Side-chain swaps in a nanobody directed at a Nitrososphaera output domain-containing protein

The nanobody covered a largely helical surface of its target, an output domain-containing protein from Nitrososphaera. Two stretches of the target chain formed this patch, in which leucine, valine, isoleucine and methionine side chains lay among a few polar and charged ones. All structures and effects on binding described here were computed rather than measured.

Target sequence: MFQTNISVLVDAMLQNVRATLGREAYDVVMSKIIGDYFGESMDIREAIMCRPELFETAFLELLGQMGIILLSKSLAETCPESIGMQYSKRGDFARYITALYST

Starting nanobody sequence: QVQLQESGGGLVQPGGSLRLSCAASGSISSSDLVGWYRQAPGKQREPVAISISGGATEYAEPVKGRFTISRDNAQNKVYLQMNSLKPEDTAVYYCWLFNVRTAEDSWGQGTQVTVSS

Predicted complex (target, then binder):
């Protein structure tokens, strides 16, 4: 239970989201999420790791149901087989992040 | 403030094809996200296809291999080519744009697609 896989998976997921959206759209979306839902100084990795439900809410409020497609792709490309979780709806992201803390 | 207007909907037989167009009143940047949603009678609006920066595309599972999104940024247009249409594709189709400059989305008013014998 001392593996650091939560941080590695969050970084990998963010790289996939960035590759999917493109740099400019990614920068705008993440900046808007931090500015509107968190604090201006909070790092996006910290936001996801500490408040995954709020991050997911912010992401989906900004991008709507298209955000589900984007998160599904990003998680499918980074999700360890041992988790066995399928992302398909609002709430699955927060459950995924929470489950990583239990491994 | 970008306005979106869809066209190209109509009645088509199963197995047929339609091409939807979406005209934007302002410039579409190559960094903007554009896409299509649909809403079938009695159901919630759902995403169908998205075109992202760099020209990559993603699709909802029920339409993969049958639908193709494309964009013409010089003409401020977005398209959805729909092939091998099924009755389950019957819906109002909405054009969607996320403007990276303003971080706001825009919606068209929708165009009806009906797939029926």
């Amino acid at each position: 239970m001392f593996q650091t896989n939560i941080s590695v998976l969050v970084d990998a997921m963010l790289q996939n989201v960035r590759a999917t959206l493109g740099r400019e759209a990614y920068d705008v979306v993440m900046s808007k999420i931090i500015g509107d839902y968190f604090g201006e100084s909070m790092d996006i990795r910290e936001a996801i790791m500490c408040r995954p439900e709020l991050f997911e809410t912010a992401f989906l409020e900004l991008l709507g149901q298209m955000g589900i497609i984007l998160l599904s792709k990003s998680l499918a490309e980074t999700c360890p087989e041992s988790i066995g979780m399928q992302y398909s709806k609002r709430g699955d992201f927060a459950r995924y992040i929470t489950a990583l803390y239990s491994t | 403030q970008v306005q979106l207007q869809e066209s190209g909907g109509g009645l088509v037989q199963p197995g047929g094809s339609l091409r939807l167009s979406c005209a934007a009143s302002g410039s579409i940047s190559s960094s903007d996200l554009v896409g299509w949603y649909r809403q079938a009678p009695g159901k919630q609006r759902e995403p169908v296809a998205i075109s992202i920066s760099g020209g990559a595309t993603e699709y909802a599972e029920p339409v993969k291999g049958r639908f193709t999104i494309s964009r013409d940024n010089a003409q401020n247009k977005v398209y959805l080519q729909m092939n091998s249409l099924k009755p389950e594709d019957t819906a109002v189709y909405y054009c969607w744009l996320f403007n990276v400059r303003t971080a706001e989305d825009s919606w068209g008013q929708g165009t009806q697609v009906t797939v029926s014998s």

Numbering is sequential along each chain and follows no antibody scheme. In the starting model, CDR1 residue S31 hydrogen-bonded to target E24. Nanobody Y37, P47, I50 and W96 surrounded target M66, while CDR3 residue F98 rested against target V29, L62 and L63. Each trial made one or more swaps in the best nanobody so far, called the baseline, and was compared with it.

Trial 1 introduced I50T in CDR2, and predicted binding was essentially unchanged. Isoleucine had contacted target M66 and L70, whereas the smaller, more polar threonine reached only M66. A new contact between nanobody V100 and target V28 may have offset the loss. The starting design remained the baseline.

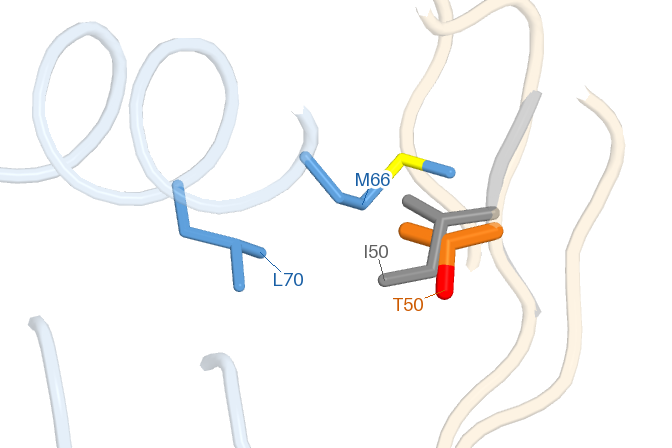
I50T beside target M66 and L70, with the old side chain in gray, the new one in orange and target residues in blue. Dashes in these pictures mark polar contacts in a single prediction; the text goes by what most predictions agree on, which may be fewer bonds.

With Y59N in trial 2, predicted affinity rose. Neither the tyrosine nor the smaller asparagine at this CDR2 position made a persistent contact with the target, so the contacts did not explain the gain. N59 was carried forward.

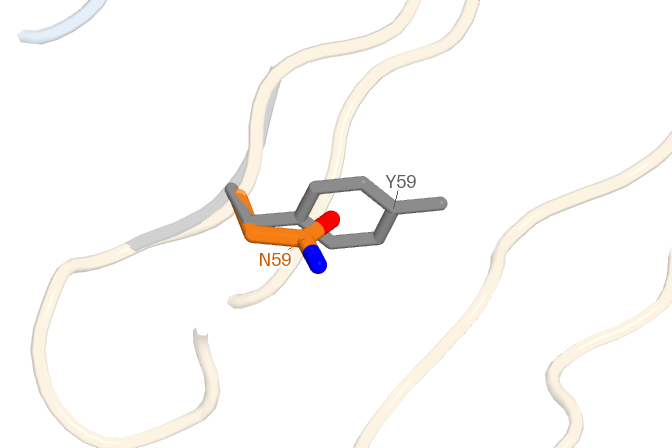
Y59N, with no target residue near enough to be drawn.

Trial 3 combined S31Y, G35P and S53D, and the modelled interaction became much weaker. S31 had hydrogen-bonded to target E24 and S53 to the backbone of target L21, while G35 had grazed target M66. The variant could not be placed reliably. Loss of the serine bond to E24 or backbone strain from proline could have contributed, but the swaps were not separated.

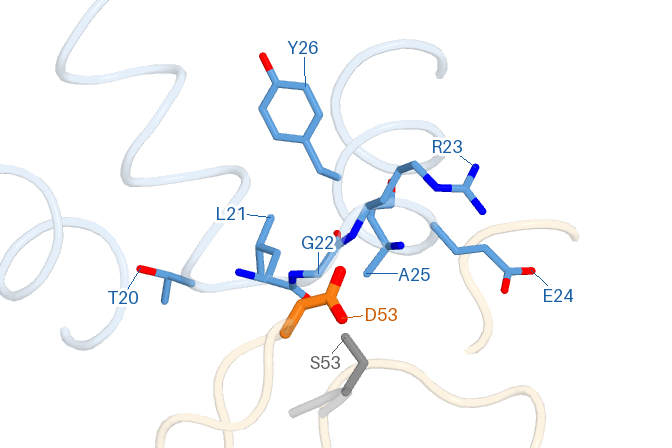
S53D near target residues T20 to Y26, with the variant overlaid on the earlier pose.

In trial 4, S31D, I52F and D105R were together predicted to be severely damaging, and no dependable binding mode emerged. Aspartate at 31 would have brought a negative charge toward target E24, and phenylalanine would have added bulk where I52 met target T20 and L21. D105, in CDR3, had lacked a stable partner. Repulsion and crowding were both plausible causes.

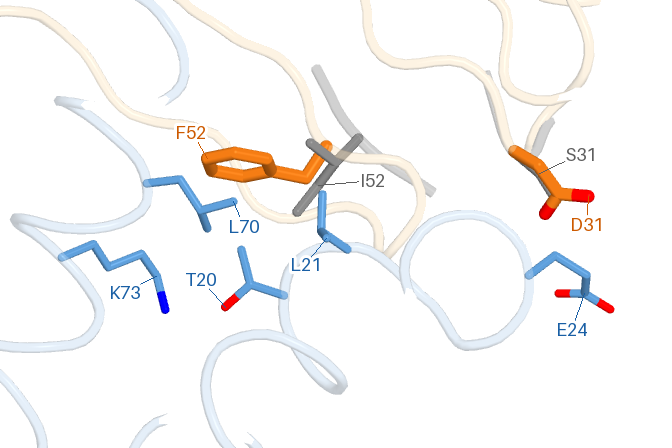
I52F and S31D with target T20, L21, E24, L70 and K73.

Trial 5 tested F98P alone, and predicted affinity fell sharply. The phenylalanine ring had bridged target V29, L62 and L63, a nonpolar cluster drawn from both helical stretches. Proline has little of that reach and constrains the backbone, which may explain why the nanobody's position became uncertain.

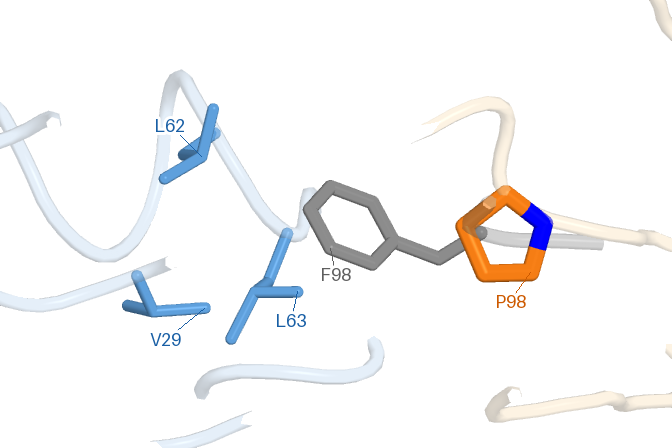
F98P superimposed on the earlier pose, next to target V29, L62 and L63.

The I50M swap of trial 6 made predicted binding far weaker. Methionine retained the contacts with target M66 and L70, and nanobody V100 gained one with target V28, so no lost contact accounted for the result. A flexible, unbranched chain might have been more costly to fix in place.

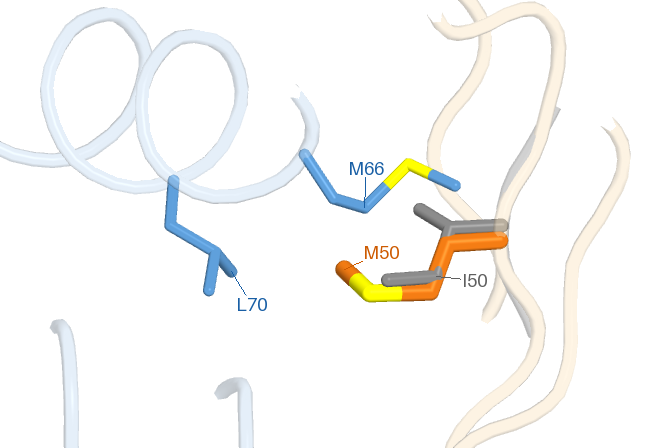
I50M alongside target M66 and L70.

F98L, in trial 7, was expected to reduce affinity greatly. Leucine preserved the hydrophobic character of the residue facing target V29, L62 and L63, yet the complex lost its well-defined arrangement. This suggested that the cluster needed the length or flat face of the ring.

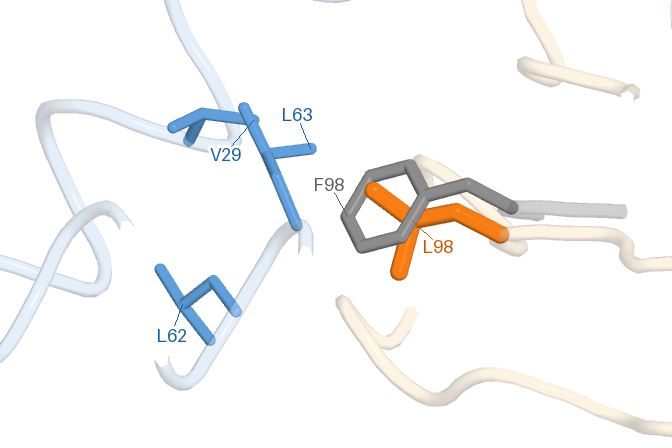
F98L with target V29, L62 and L63.

Trial 8 brought together I52L, W96Y and F98D, and predicted affinity fell steeply. The original residues had contacted target T20 and L21, target M66, and the nonpolar cluster, respectively; the variant's contacts could not be assigned. Burying aspartate in that cluster would probably be costly, although the reshaped side chain at 52 and the smaller ring at 96 may also have mattered.

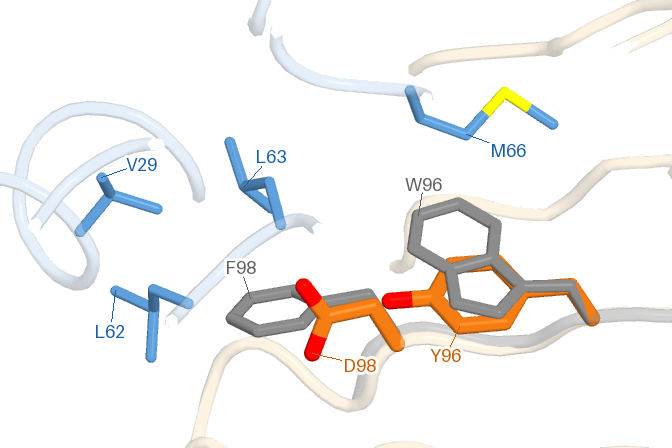
F98D and W96Y overlaid on the earlier pose, with target V29, L62, L63 and M66.

When I52F, E58F and V100I were combined in trial 9, the modelled interaction became far weaker and its geometry unreliable. I52 had lain against target T20 and L21, E58 against target I69 and K73, and V100 against target A25. Every swap added bulk, and E58F also removed a charge complementary to the lysine, so no single cause could be identified.

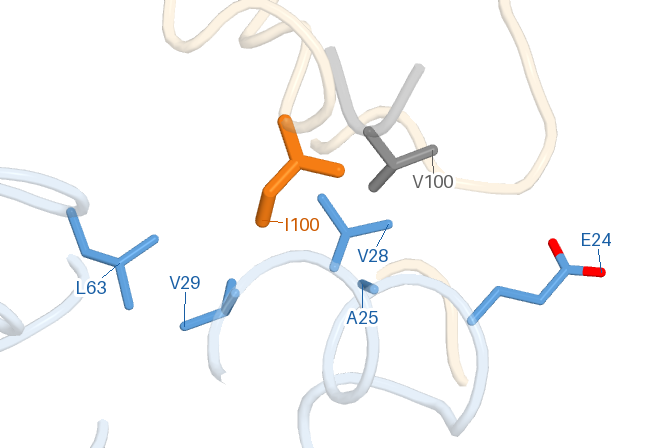
V100I among target E24, A25, V28, V29 and L63.

In trial 10, F98Y was predicted to be highly damaging. Tyrosine added only a hydroxyl to the ring that had met target V29, L62 and L63, but no convincing placement remained. The cluster presumably offered neither room nor a hydrogen-bond partner for that group.

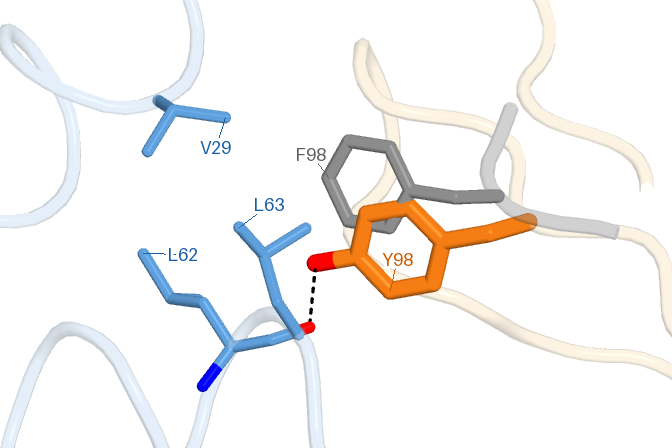
F98Y beside target V29, L62 and L63.

Trial 11 made the CDR3 swap V100L, and predicted binding was much weaker. Valine had contacted target A25, and leucine extended to V28 and V29 as well. Nanobody F98 meanwhile lost its contact with V29, suggesting that the longer side chain competed with the ring for the same surface.

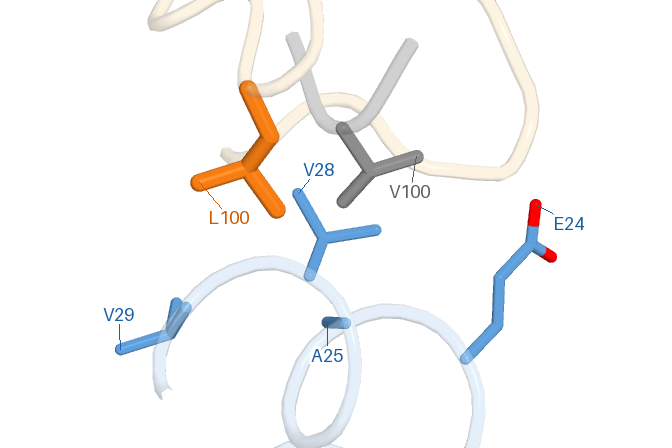
V100L with target E24, A25, V28 and V29.

I50V, in trial 12, was expected to enhance affinity and entered the baseline. Valine kept the contacts with target M66 and L70 despite being one carbon smaller. Compact, branched and nonpolar, it may have fitted this hydrophobic surface more easily, although the unchanged contacts left the reason open.

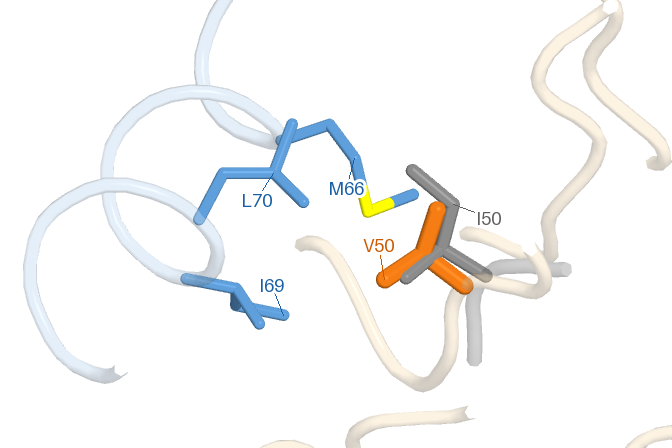
I50V near target M66, I69 and L70.

Trial 13 paired S31L with F98Y, and predicted affinity fell markedly, leaving the binding mode unresolved. Leucine could not reproduce the serine side chain's hydrogen bonding near target E24, and tyrosine again added a hydroxyl at the nonpolar cluster. Because F98Y alone had caused a large fall, the effect of S31L remained unknown.

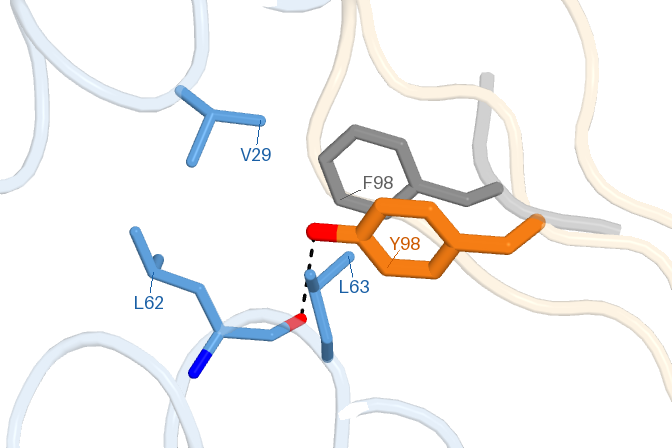
F98Y and the neighbouring target residues V29, L62 and L63.

The swaps of trial 14, S53D and D105N, were predicted to be advantageous, and both were retained. Aspartate at 53, like serine, only skimmed target L21 and G22. Asparagine at 105 formed a new hydrogen bond to the backbone of target L62. Its amide can donate to a carbonyl, as a charged aspartate cannot, which offered a plausible explanation, although neither swap was tested alone.

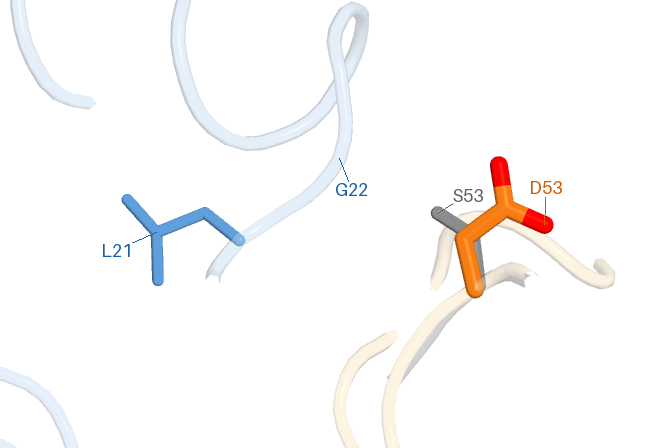
S53D next to target L21 and G22.

Trial 15 introduced L33P, G35L and V50F, and the modelled interaction got stronger. In CDR1, proline settled against target L21 and A25, which L33 had only brushed. Leucine at 35 reached target Q65, M66 and I69, where glycine had offered no side chain. Phenylalanine at 50 kept target M66 and exchanged L70 for I69.

Elsewhere, nanobody D53 gained a backbone-to-backbone hydrogen bond with target T20, W96 reached target L63, and F98 reached target V28. Framework Y37 lost its hydrogen bond and packing with target M66, and P47 lost target Q65. The swaps appeared to have repacked the hydrophobic interface as a group, and all three joined the baseline.

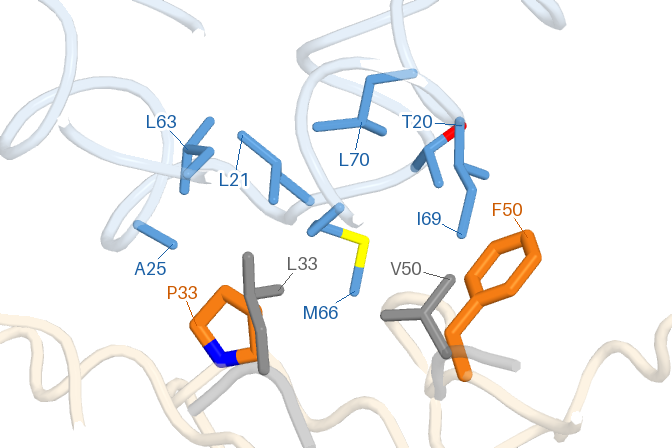
V50F and L33P with target T20, L21, A25, L63, M66, I69 and L70.

After S31F in trial 16, predicted binding was far weaker. Serine had both touched and hydrogen-bonded to target E24, whereas the variant had no trustworthy orientation. A bulky ring without a hydrogen-bond donor was probably a poor partner for the carboxylate.

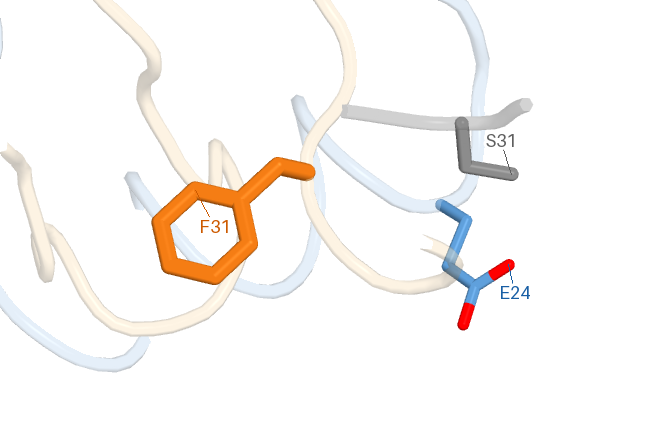
S31F beside target E24, with the variant superimposed on the earlier pose.

Trial 17 comprised F50L, S51I and F98L, which were expected to reduce affinity substantially. They removed the rings contacting target M66 and I69 and target V28, V29 and L63, and enlarged a serine lying just within reach of target T20 and M66. The new contacts could not be determined, and the loss could not be assigned to one swap.

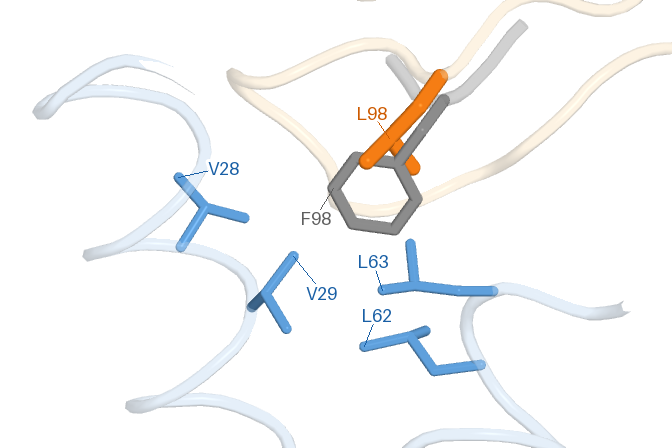
F98L among target V28, V29, L62 and L63.

Trial 18 applied F98L alone to the same baseline, and predicted affinity again fell sharply. Phenylalanine had packed against target V28, V29 and L63, but leucine made only glancing contact with V29, L62 and L63. The repacked interface evidently still depended on the ring.

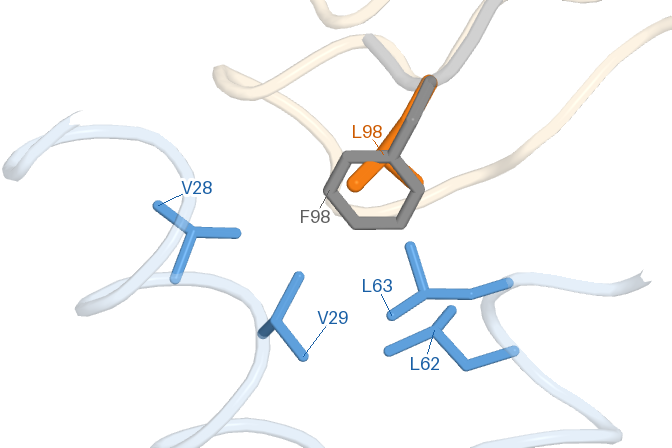
F98L shown with target V28, V29, L62 and L63.

With S51G in trial 19, the modelled interaction got weaker. Glycine kept a marginal contact with target T20 but not M66. Nanobody D53 lost its backbone bond to T20, and L35 lost target Q65. F50 gained contact with target K73, and E58 formed a salt bridge to that lysine while approaching the like-charged target E77. Added flexibility may have let CDR2 shift, and the swap was not kept.

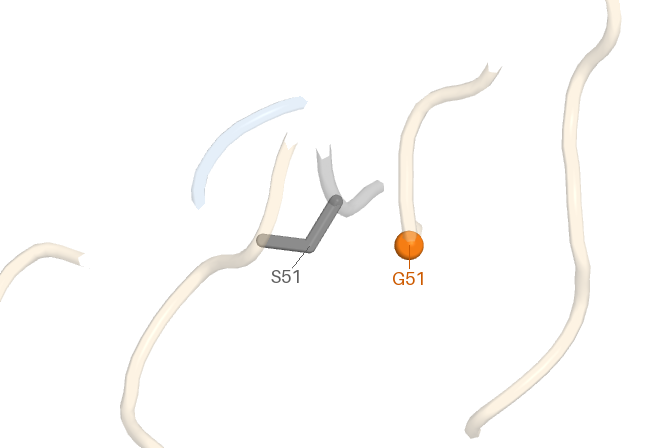
S51G, with no target residue close enough to be shown.

The best design was the baseline established in trial 15, carrying L33P, G35L, I50F, S53D, Y59N and D105N relative to the start. Its predicted binding was far stronger than that of the starting nanobody, and its interface was modelled with confidence.

Final nanobody sequence: QVQLQESGGGLVQPGGSLRLSCAASGSISSSDPVLWYRQAPGKQREPVAFSIDGGATENAEPVKGRFTISRDNAQNKVYLQMNSLKPEDTAVYYCWLFNVRTAENSWGQGTQVTVSS

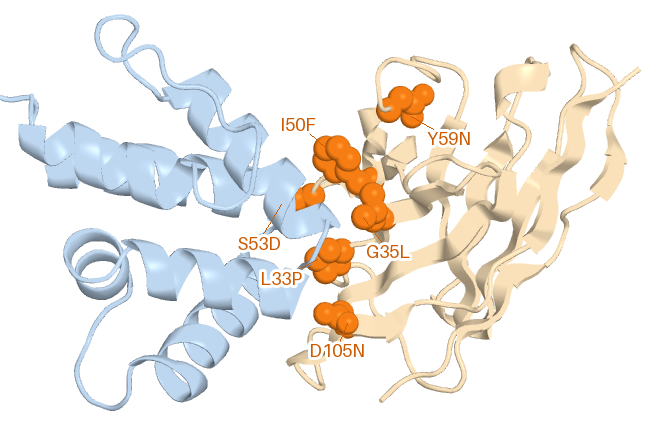
The final complex, with the target in pale blue, the nanobody in pale orange and side chains that differ from the start as orange spheres.

Overall, the predictions favored closely fitted nonpolar side chains supported by hydrogen bonds. The clearest preference was for phenylalanine at nanobody position 98, against target V28, V29 and L63. Nanobody L35, F50 and W96 covered the region around target M66, and P33 covered target L21 and A25, although the swaps at 33, 35 and 50 were supported only as a set. Hydrogen bonds came from a small hydroxyl side chain at 31 to target E24, an amide at 105 to the backbone of target L62, and the backbone at 53 to target T20. Asparagine was favored at 59 without an evident contact.

The predictions disfavored proline, leucine or tyrosine at 98, phenylalanine at 31, methionine at 50, glycine at 51 and leucine in place of valine at 100. Added hydrophobic bulk appeared to suit this target where it filled open space near M66, and was best avoided where it disturbed nanobody F98 or replaced the serine facing target E24.